The binder covers a patch of the target where nonpolar side chains from a few strands and an adjoining helix lie among loops rich in acidic residues. The target is RsmD, a 16S rRNA (guanine(966)-N(2))-methyltransferase from an Acidobacteriota bacterium, and the design is a 91-residue minibinder.

Target sequence: MRIISGTYGGRHLATVRGDIRPTSDRLRETLFDVLPDVEGSTWLDAFAGSGAVGIEALSRGARHVVFNDRNRDAIRLIKKNLELCGIEGGYVIRELDVFAMLRSLRPPFPDYVYFDPPYDFGRHAKLLDRMLTFRVMSPDMLIILETFKKNVVEPPEEYEVLREVLSSDSRLTFVKLKPRIDADKRG

Starting binder: DEYDVMSEDQLDRKVARARRAAERAGDDDAGGDTPAGRAYRASIEVMEQHVRRPQRIVIILFLRGEDNDELIREYKAKYARAKERLRAARQ

A model of the two together, with the target as the first chain:
């Protein structure tokens, strides 16, 4: 597994089992092909694992990444990978259950939220439901869900699906809040 | 938000006033802790949001697909303008 492009392009990442898969690199390449300019952006990598998505975002000019994972082994791996890349700032690492992480968010909210939950997580739409309940979204926030290719996410009605992209055995689903139909007066 | 309805000229004037006040207070660098310095840094953060918003809208329009080329060009121009204004505000 390696960082593909940007400041840290070509750097190798450690994995939990030492597994180096071209498919994982291919998925990250596909992701950032449809996000061509993330300069100055802020990210939540909510099930960060190795940190590969968040580190790729930093490499491509993201200003700040919150890496979250509830698994302590993942936290150690994220720290190791940041060190291997020589990344000295622009991040915070959290060891929280994803719903506790989401509930803790305060404005300004991240520009991008990446969800790659483990296979036994259950329904991915629940993540989107809880963001509504916790009120931790902005109108222009982009939420990206990684699932198995055949697992289509059906978001709550408040969200719109902007695009779905297939890469190998994975599906990336890009969602945001729908625009308001009635423009309310400000102030 | 009040900042969302503020014209570019109003924001630019607010940033310029805050910068001058921070300079008079000796707090023109990051890391200062005077009220004037905090106000200046907050105003720069608003300008940074004005840069990131059109940038993200370009990506949203790209993700939605075809027949958005004119809007994409419009928001790319807004992005470039906002970057230049931020650069000028920082010197």
């Amino acid at each position: 597994m390696r960082i593909i492009s940007g400041t840290y392009g070509g750097r190798h990442l450690a994995t939990v089992r030492g597994d180096i898969r071209p498919t994982s690199d291919r998925l990250r390449e596909t992701l950032f092909d449809v996000l061509p300019d993330v300069e100055g952006s802020t990210w939540l990598d909510a099930f960060a694992g190795s940190g590969a998505v968040g580190i790729e975002a930093l490499s491509r000019g993201a200003r700040h990444v919150v890496f979250n994972d509830r698994n302590r082994d993942a936290i150690r791996l994220i720290k190791k990978n940041l060190e291997l890349c020589g990344i000295e700032g622009g991040y915070v690492i959290r060891e929280l259950d994803v719903f506790a992480m989401l509930r803790s968010l305060r404005p300004p909210f991240p520009d991008y939220v990446y969800f790659d939950p483990p296979y036994d997580f259950g329904r991915h739409a629940k993540l989107l439901d809880r963001m509504l309940t916790f009120r931790v979204m902005s109108p222009d926030m982009l939420i990206i869900l990684e699932t198995f290719k055949k697992n289509v996410v059906e978001p709550p009605e408040e969200y719109e699906v902007l695009r779905e992209v297939l890469s190998s055995d994975s599906r990336l689903t890009f969602v945001k809040l729908k625009p308001r139909i009635d423009a309310d007066k400000r102030g | 938000d009040e900042y969302d309805v503020m014209s570019e000229d109003q924001l630019d004037r607010k940033v310029a006033r805050a910068r001058r006040a921070a300079e008079r207070a000796g707090d023109d660098d990051a890391g200062g802790d005077t009220p004037a310095g905090r106000a200046y840094r907050a105003s720069i953060e608003v300008m940074e949001q004005h840069v990131r918003r059109p940038q993200r809208i370009v990506i949203i329009l790209f993700l939605r697909g075809e027949d958005n080329d004119e809007l994409i060009r419009e928001y790319k121009a807004k992005y470039a303008r906002a970057k230049e204004r931020l650069r000028a505000a920082r010197q």

All structures and binding effects here are computed rather than measured, and may be mistaken. Each variant is built on and compared with the baseline, the best design so far. Substituted residues always belong to the binder, and the residues they touch to the target.

## Variant 1

The binder's second helix takes aspartate in place of Arg53, valine in place of Phe62 and glutamine in place of Leu63. Arg53 grazes the target's Asp140, Phe62 rests on Val34, and Leu63 nestles among Val34, Leu142, Leu162, Arg163 and Phe174. How does predicted affinity change?

Result: It falls sharply, and no reliable pose emerges. A polar amide probably suits Leu63's greasy pocket poorly, though the other substitutions may contribute.

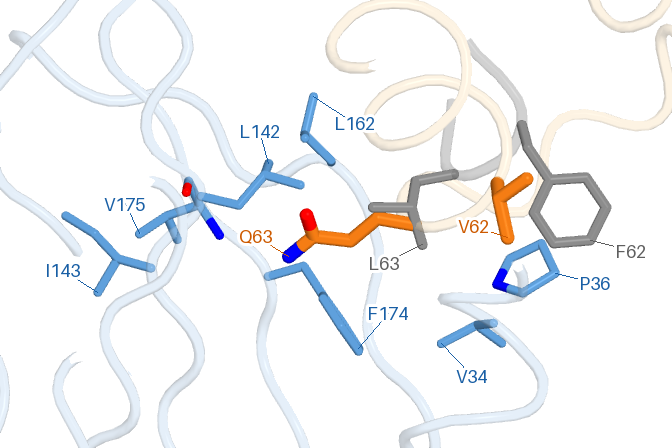
Glutamine in place of Leu63 and valine in place of Phe62, laid onto the baseline's pose near target Val34, Leu142 and Phe174, with old side chains gray, new ones orange and target residues blue. Here and below, any dashes link polar atoms that lie close in one sampled model; the text goes by what most predictions agree on, which may be fewer bonds.

## Variant 2

This variant has glutamate in place of Asp4, lysine in place of Ile59, arginine in place of Phe62 and lysine in place of Leu63. Asp4, in a loop, has no steady partner; the others cover the target's Leu35, Val34 and the pocket, respectively. What does this do to affinity?

Result: It greatly lowers predicted affinity, leaving the placement uncertain. Burying positive charges against nonpolar surface is likely costly.

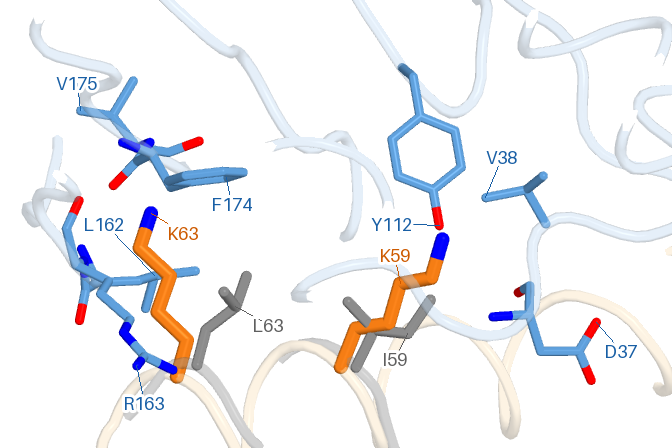
Lysines in place of Leu63 and Ile59, overlaid on the baseline's pose near target Asp37, Leu162 and Phe174.

## Variant 3

Here the binder has glutamate in place of Asp1, asparagine in place of both Asp4 and Arg53, and threonine in place of Arg56. Neither aspartate holds a contact, and Arg53 brushes the target's Asp140. Arg56 forms a salt bridge with Asp111, hydrogen-bonds to Asp140's backbone and leans on Leu142. What happens to complex formation?

Result: It is predicted to be strongly disfavored, with no trustworthy pose. Threonine lacks arginine's reach and charge, which plausibly matters beside these acids.

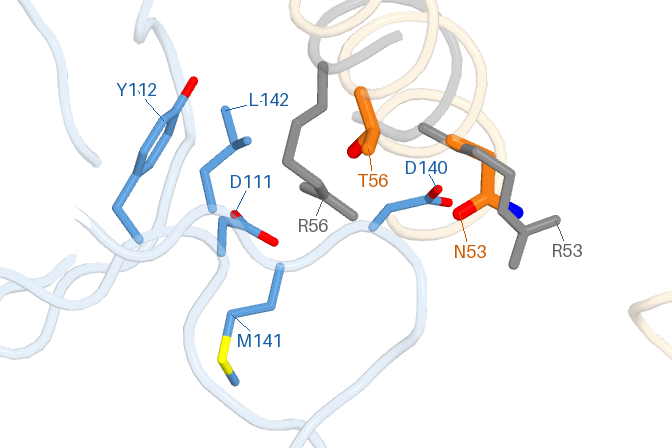
Threonine in place of Arg56 and asparagine in place of Arg53, overlaid on the baseline's pose near target Asp111 and Asp140.

## Variant 4

The substitutions are tryptophan in place of Arg52, leucine in place of Gln55, glutamate in place of Leu63 and phenylalanine in place of Tyr79. Arg52 pairs with the target's Asp111 but lies near its like-charged Arg63. Leu63 fills the pocket, while Gln55 and third-helix Tyr79 hydrogen-bond to Asp37. Claim: this variant binds better than the baseline. Agree or disagree?

Result: Disagree; predicted binding is far worse, and the pose is unresolved. A buried carboxylate is a likely cause, perhaps compounded by lost hydrogen bonds.

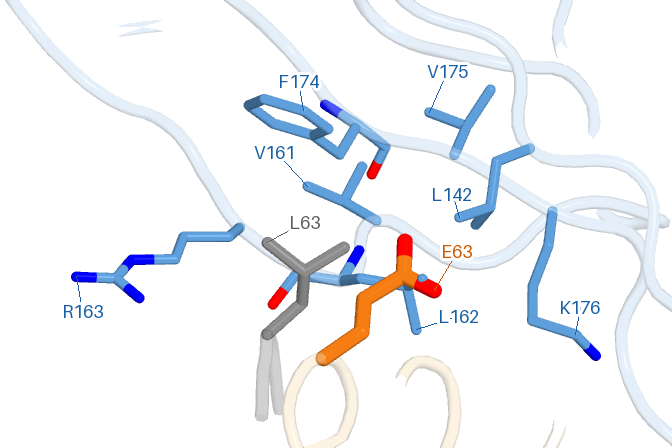
Glutamate in place of Leu63, overlaid on the baseline's pose near target Leu142, Leu162 and Phe174.

## Variant 5

The binder gets tyrosine in place of Asp4, glycine in place of Ala36, leucine in place of Phe62 and arginine in place of Tyr79. The first two lack steady contacts, Phe62 lies on the target's Val34, and Tyr79 hydrogen-bonds to Asp37. Which way does predicted affinity move?

Result: It holds about steady, so the baseline stays. Arg79 forms a salt bridge with the target's Asp37, while Leu62 only skims Pro36 and Arg163. Elsewhere, binder Glu48 pairs with target Arg63, and binder Arg52 meets Gly40. Neither original aromatic ring seems essential.

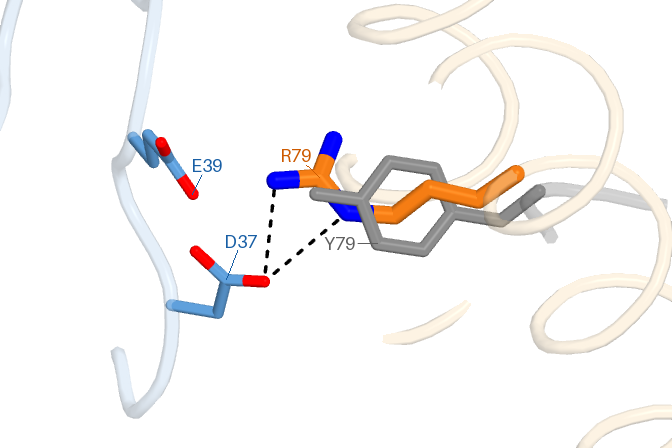
Arginine in place of Tyr79, with target Asp37 and Glu39.

## Variant 6

Consider methionine in place of Arg56, lysine in place of Leu63 and leucine in place of Arg64. Arg56 pairs with the target's Asp111, Leu63 occupies the pocket, and Arg64 pairs with Glu160 while lying on Leu162 near Lys176. What is the effect on affinity?

Result: Predicted affinity drops steeply, and no dependable pose remains. Removing salt bridges while charging the pocket probably mismatches both kinds of surface.

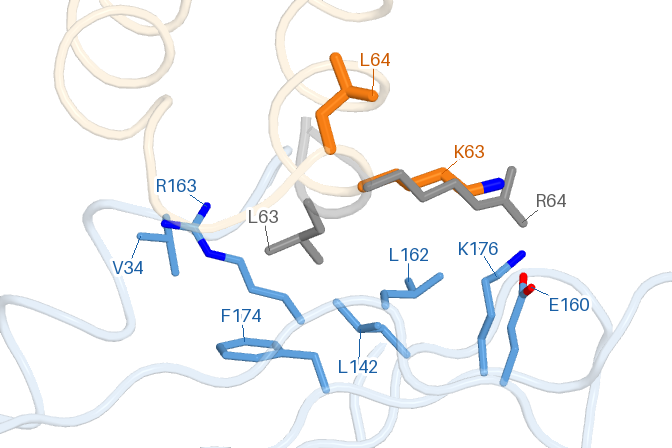
Lysine in place of Leu63 and leucine in place of Arg64, with target Glu160, Leu162 and Phe174.

## Variant 7

This one carries glutamine in place of Arg52, leucine in place of Phe62 and tryptophan in place of Leu63. The originals touch the target's Asp111, Val34 and the pocket, respectively. Is complex formation helped or hindered?

Result: It is predicted to be heavily hindered, with no convincing pose. Leu62 is tolerated in variant 5, so suspicion falls on the other two; tryptophan may be too bulky for the pocket.

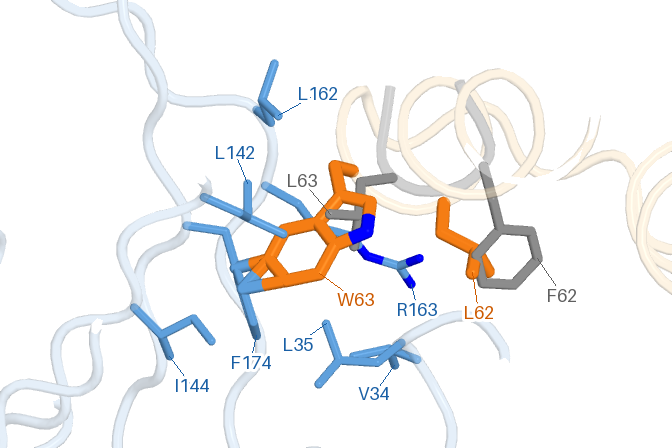
Tryptophan in place of Leu63 and leucine in place of Phe62, with target Val34, Leu142 and Phe174.

## Variant 8

The binder takes alanine in place of Asp4, tyrosine in place of Arg52, serine in place of Arg56 and phenylalanine in place of Leu63. Asp4 has no partner, both arginines pair with the target's Asp111, and Leu63 sits in the pocket. Claim: this variant outbinds the baseline. Agree or disagree?

Result: Disagree; it is expected to bind far worse and finds no settled pose. Asp111 loses its partners as a rigid ring replaces the pocket's leucine, and either could be responsible.

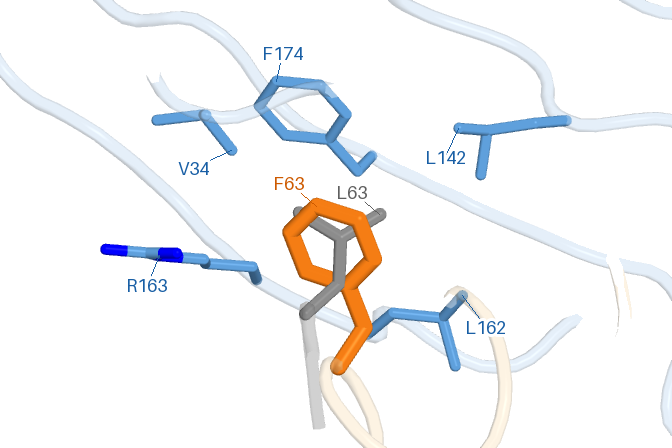
Phenylalanine in place of Leu63, with target Val34, Leu142, Leu162 and Phe174.

## Variant 9

Now there is asparagine in place of Asp4, and phenylalanine in place of both Arg53 and Leu63. Of these, only pocket-bound Leu63 makes substantial contact; Arg53 just reaches the target's Asp140. How does predicted affinity respond?

Result: It falls a long way, with no credible pose. Since Arg56 is intact, this suggests that the pocket needs leucine's shape as well as its greasiness, although losing Arg53 may also count.

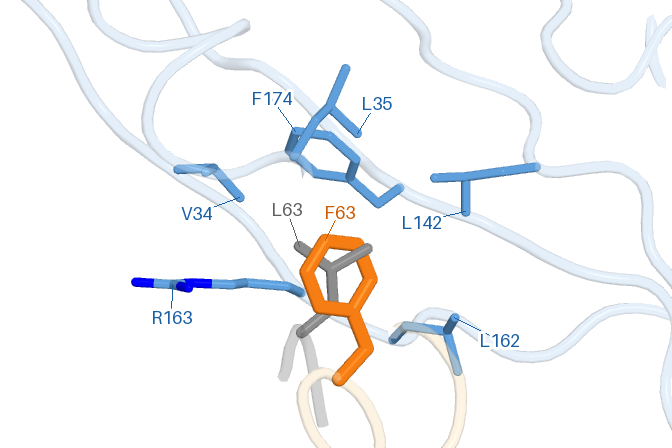
Phenylalanine in place of Leu63, with target Val34, Leu35, Leu162 and Phe174.

## Variant 10

A binder loop takes glutamate in place of Asp33, and the third helix takes glutamate in place of Arg73 and arginine in place of Glu74. None steadily touches the target. What do they do to affinity?

Result: They leave predicted affinity essentially unchanged, and are not kept. The new side chains also stay clear of the target, which probably explains the indifference, though binder Arg52 picks up target Gly40.

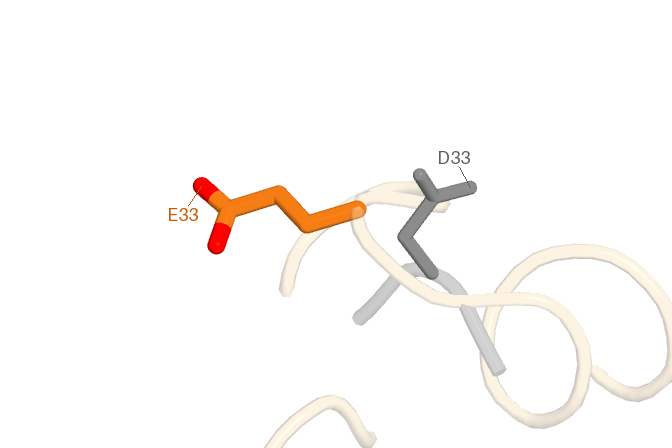
Glutamate in place of Asp33, with no target residue near enough to draw.

## Variant 11

The substitutions are histidine in place of Arg56, tyrosine in place of Ile60, lysine in place of Arg64 and valine in place of Tyr79. The arginines pair with the target's Asp111 and Glu160, Ile60 covers Leu142, Leu162 and Lys176, and Tyr79 hydrogen-bonds to Asp37. How does complex formation fare?

Result: It is predicted to be disfavored. His56 touches only the target's Asp140 and Tyr60 only Leu162, while Lys64 and Val79 scarcely reach Leu162 and Asp37. Binder Lys83 gains a salt bridge to Asp37, apparently too little to offset the lost pairings.

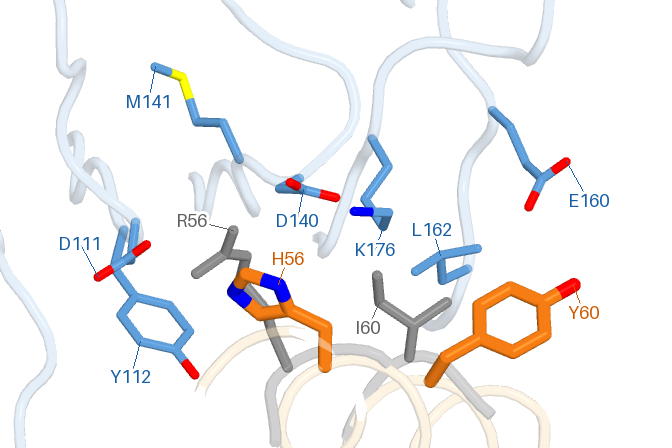
Histidine in place of Arg56 and tyrosine in place of Ile60, with target Asp111, Asp140 and Leu162.

## Variant 12

This variant has tryptophan in place of Arg53, histidine in place of Arg56 and isoleucine in place of Phe62. The arginines face the target's Asp140, Arg56 also pairs with Asp111, and Phe62 meets Val34. Claim: it is the better binder. Agree or disagree?

Result: Disagree; predicted binding is worse, and the pose is doubtful. Leu63 is intact, so the loss plausibly reflects positive charge withdrawn from the acidic loops.

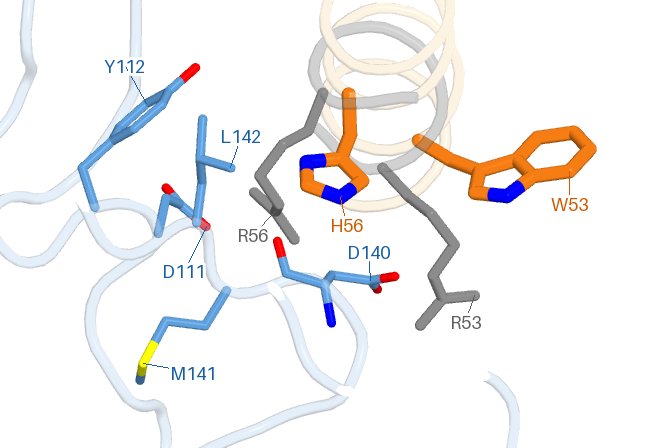
Histidine in place of Arg56 and tryptophan in place of Arg53, with target Asp111, Tyr112 and Asp140.

## Variant 13

Take tyrosine in place of Asp4, aspartate in place of Leu63 and alanine in place of Tyr79. Asp4 is unengaged, Leu63 fills the pocket, and Tyr79 bonds to the target's Asp37. What becomes of predicted affinity?

Result: It plunges, leaving no clear pose. Variant 5 tolerates Tyr4 and a different substitution at 79, so a charge in the pocket is the likeliest cause.

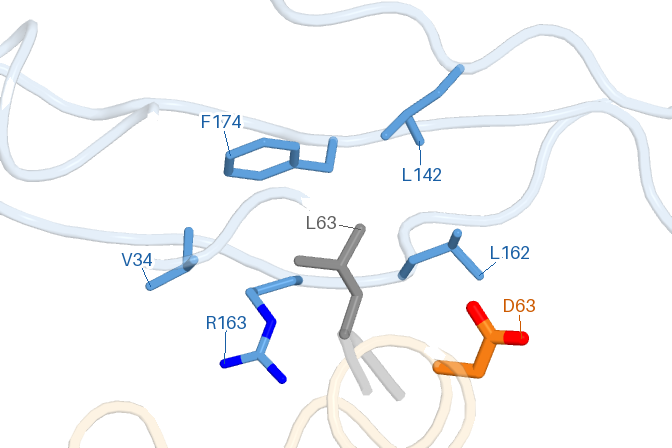
Aspartate in place of Leu63, with target Val34, Leu142, Leu162 and Phe174.

## Variant 14

The binder receives leucine in place of Ala25, tyrosine in place of Arg52 and histidine in place of Phe62. Ala25, in a loop, has no partner. Arg52 sits between the target's Asp111 and Arg63, and Phe62 rests on Val34. What does this do to affinity?

Result: It raises predicted affinity, and this variant becomes the baseline. Tyr52 lies against the target's Glu39 and Gly40, His62 grazes Arg163, and Leu25 stays unengaged. Binder Glu2 gains a salt bridge to Lys176 and contact with Pro179, despite nearby Glu160, while Gln55 loses its hydrogen bonds. Tyrosine may help by adding packing and removing repulsion from target Arg63, but no substitution is tested alone.

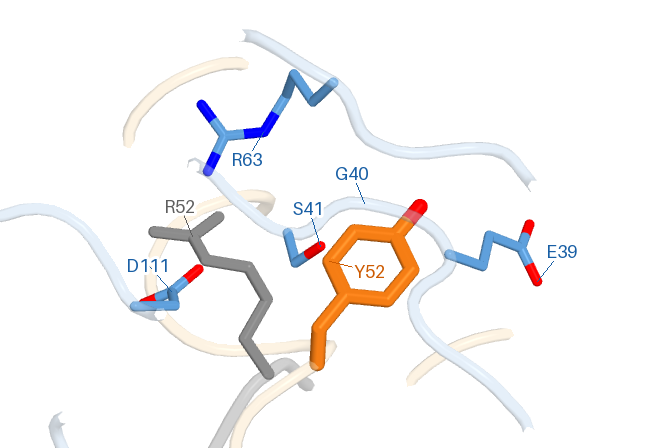
Tyrosine in place of Arg52, with target Glu39, Gly40, Arg63 and Asp111.

## Variant 15

The first helix takes arginine in place of Lys14 and glutamate in place of Arg17, both away from the target. The second takes glutamine in place of Glu48, which touches the target's Arg63, and tryptophan in place of Ile60, which touches Asp140, Leu142 and Lys176. What is the effect on complex formation?

Result: It is predicted to be favored, and all four substitutions join the baseline. Arg14 and Glu17 remain unengaged. Gln48 still touches target Arg63, which now pairs with binder Glu45, and Trp60 lies on Asp140 and Lys176. Binder Ile59 gains Leu35, while Arg56 loses a salt bridge to Asp140. The broad ring may suit the pocket's rim, but the contacts do not single out a cause.

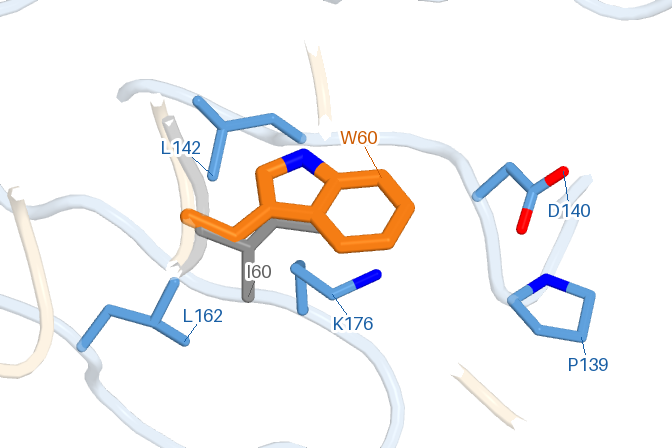
Tryptophan in place of Ile60, with target Asp140, Leu142 and Lys176.

## Variant 16

Here there is lysine in place of Glu2, tyrosine in place of Glu45 and arginine in place of Leu63. The glutamates pair with the target's Lys176 and Arg63, respectively, and Leu63 occupies the pocket. Claim: this variant improves on the baseline. Agree or disagree?

Result: Disagree; modelled binding is far weaker, without a reliable pose. Broken salt bridges and a charge in the pocket probably both contribute.

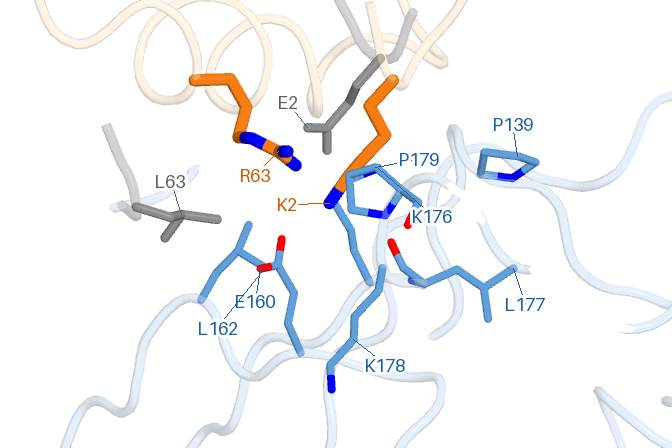
Arginine in place of Leu63 and lysine in place of Glu2, overlaid on the baseline's pose near target Glu160, Leu162 and Lys176.

## Variant 17

The substitutions are aspartate in place of Glu2, arginine in place of Gln55, valine in place of Ile59 and glutamate in place of Leu63. The originals touch, in order, the target's Lys176, Asp37, Leu35 with Pro36, and the pocket. How does predicted affinity change?

Result: It falls greatly, and the placement is again uncertain. Two substitutions are conservative, so a carboxylate in the pocket is the leading suspect.

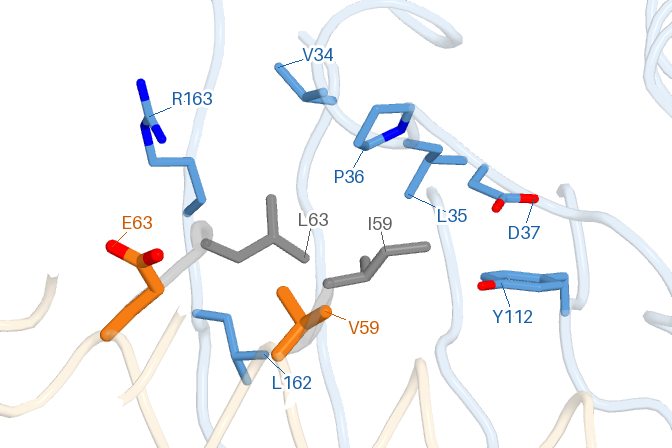
Glutamate in place of Leu63 and valine in place of Ile59, overlaid on the baseline's pose near target Val34, Leu35 and Leu162.

## What the target wants

The best design is variant 15, which carries forward variant 14's substitutions. It is predicted to bind far better than the start, with a confidently modelled interface.

Final binder: DEYDVMSEDQLDRRVAEARRAAERLGDDDAGGDTPAGRAYRASIEVMQQHVYRPQRIVIWLHLRGEDNDELIREYKAKYARAKERLRAARQ

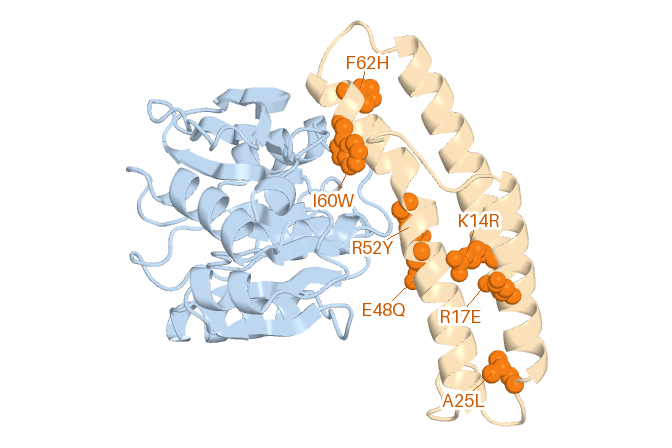
The final complex, with the target pale blue, the binder pale orange and side chains that differ from the start as orange spheres.

The predictions favor a second helix with a nonpolar center. Binder Leu63 fills the pocket of target Val34, Leu142, Leu162, Arg163 and Phe174, while Ile59 covers Leu35 and Pro36. Every variant replacing Leu63 fares far worse, though always alongside other substitutions.

Around that center, they favor complementary charges: binder Arg56, Arg53, Arg64 and Lys83 pair with target Asp111, Asp140, Glu160 and Glu39, respectively, and binder Glu2 and Glu45 with target Lys176 and Arg63. Aromatic Tyr52 and Trp60 appear to suit the edges, while positions 62 and 79 tolerate some variety. The predictions argue against charged, polar or aromatic side chains at binder position 63, and against giving up the long, positive side chain at 56.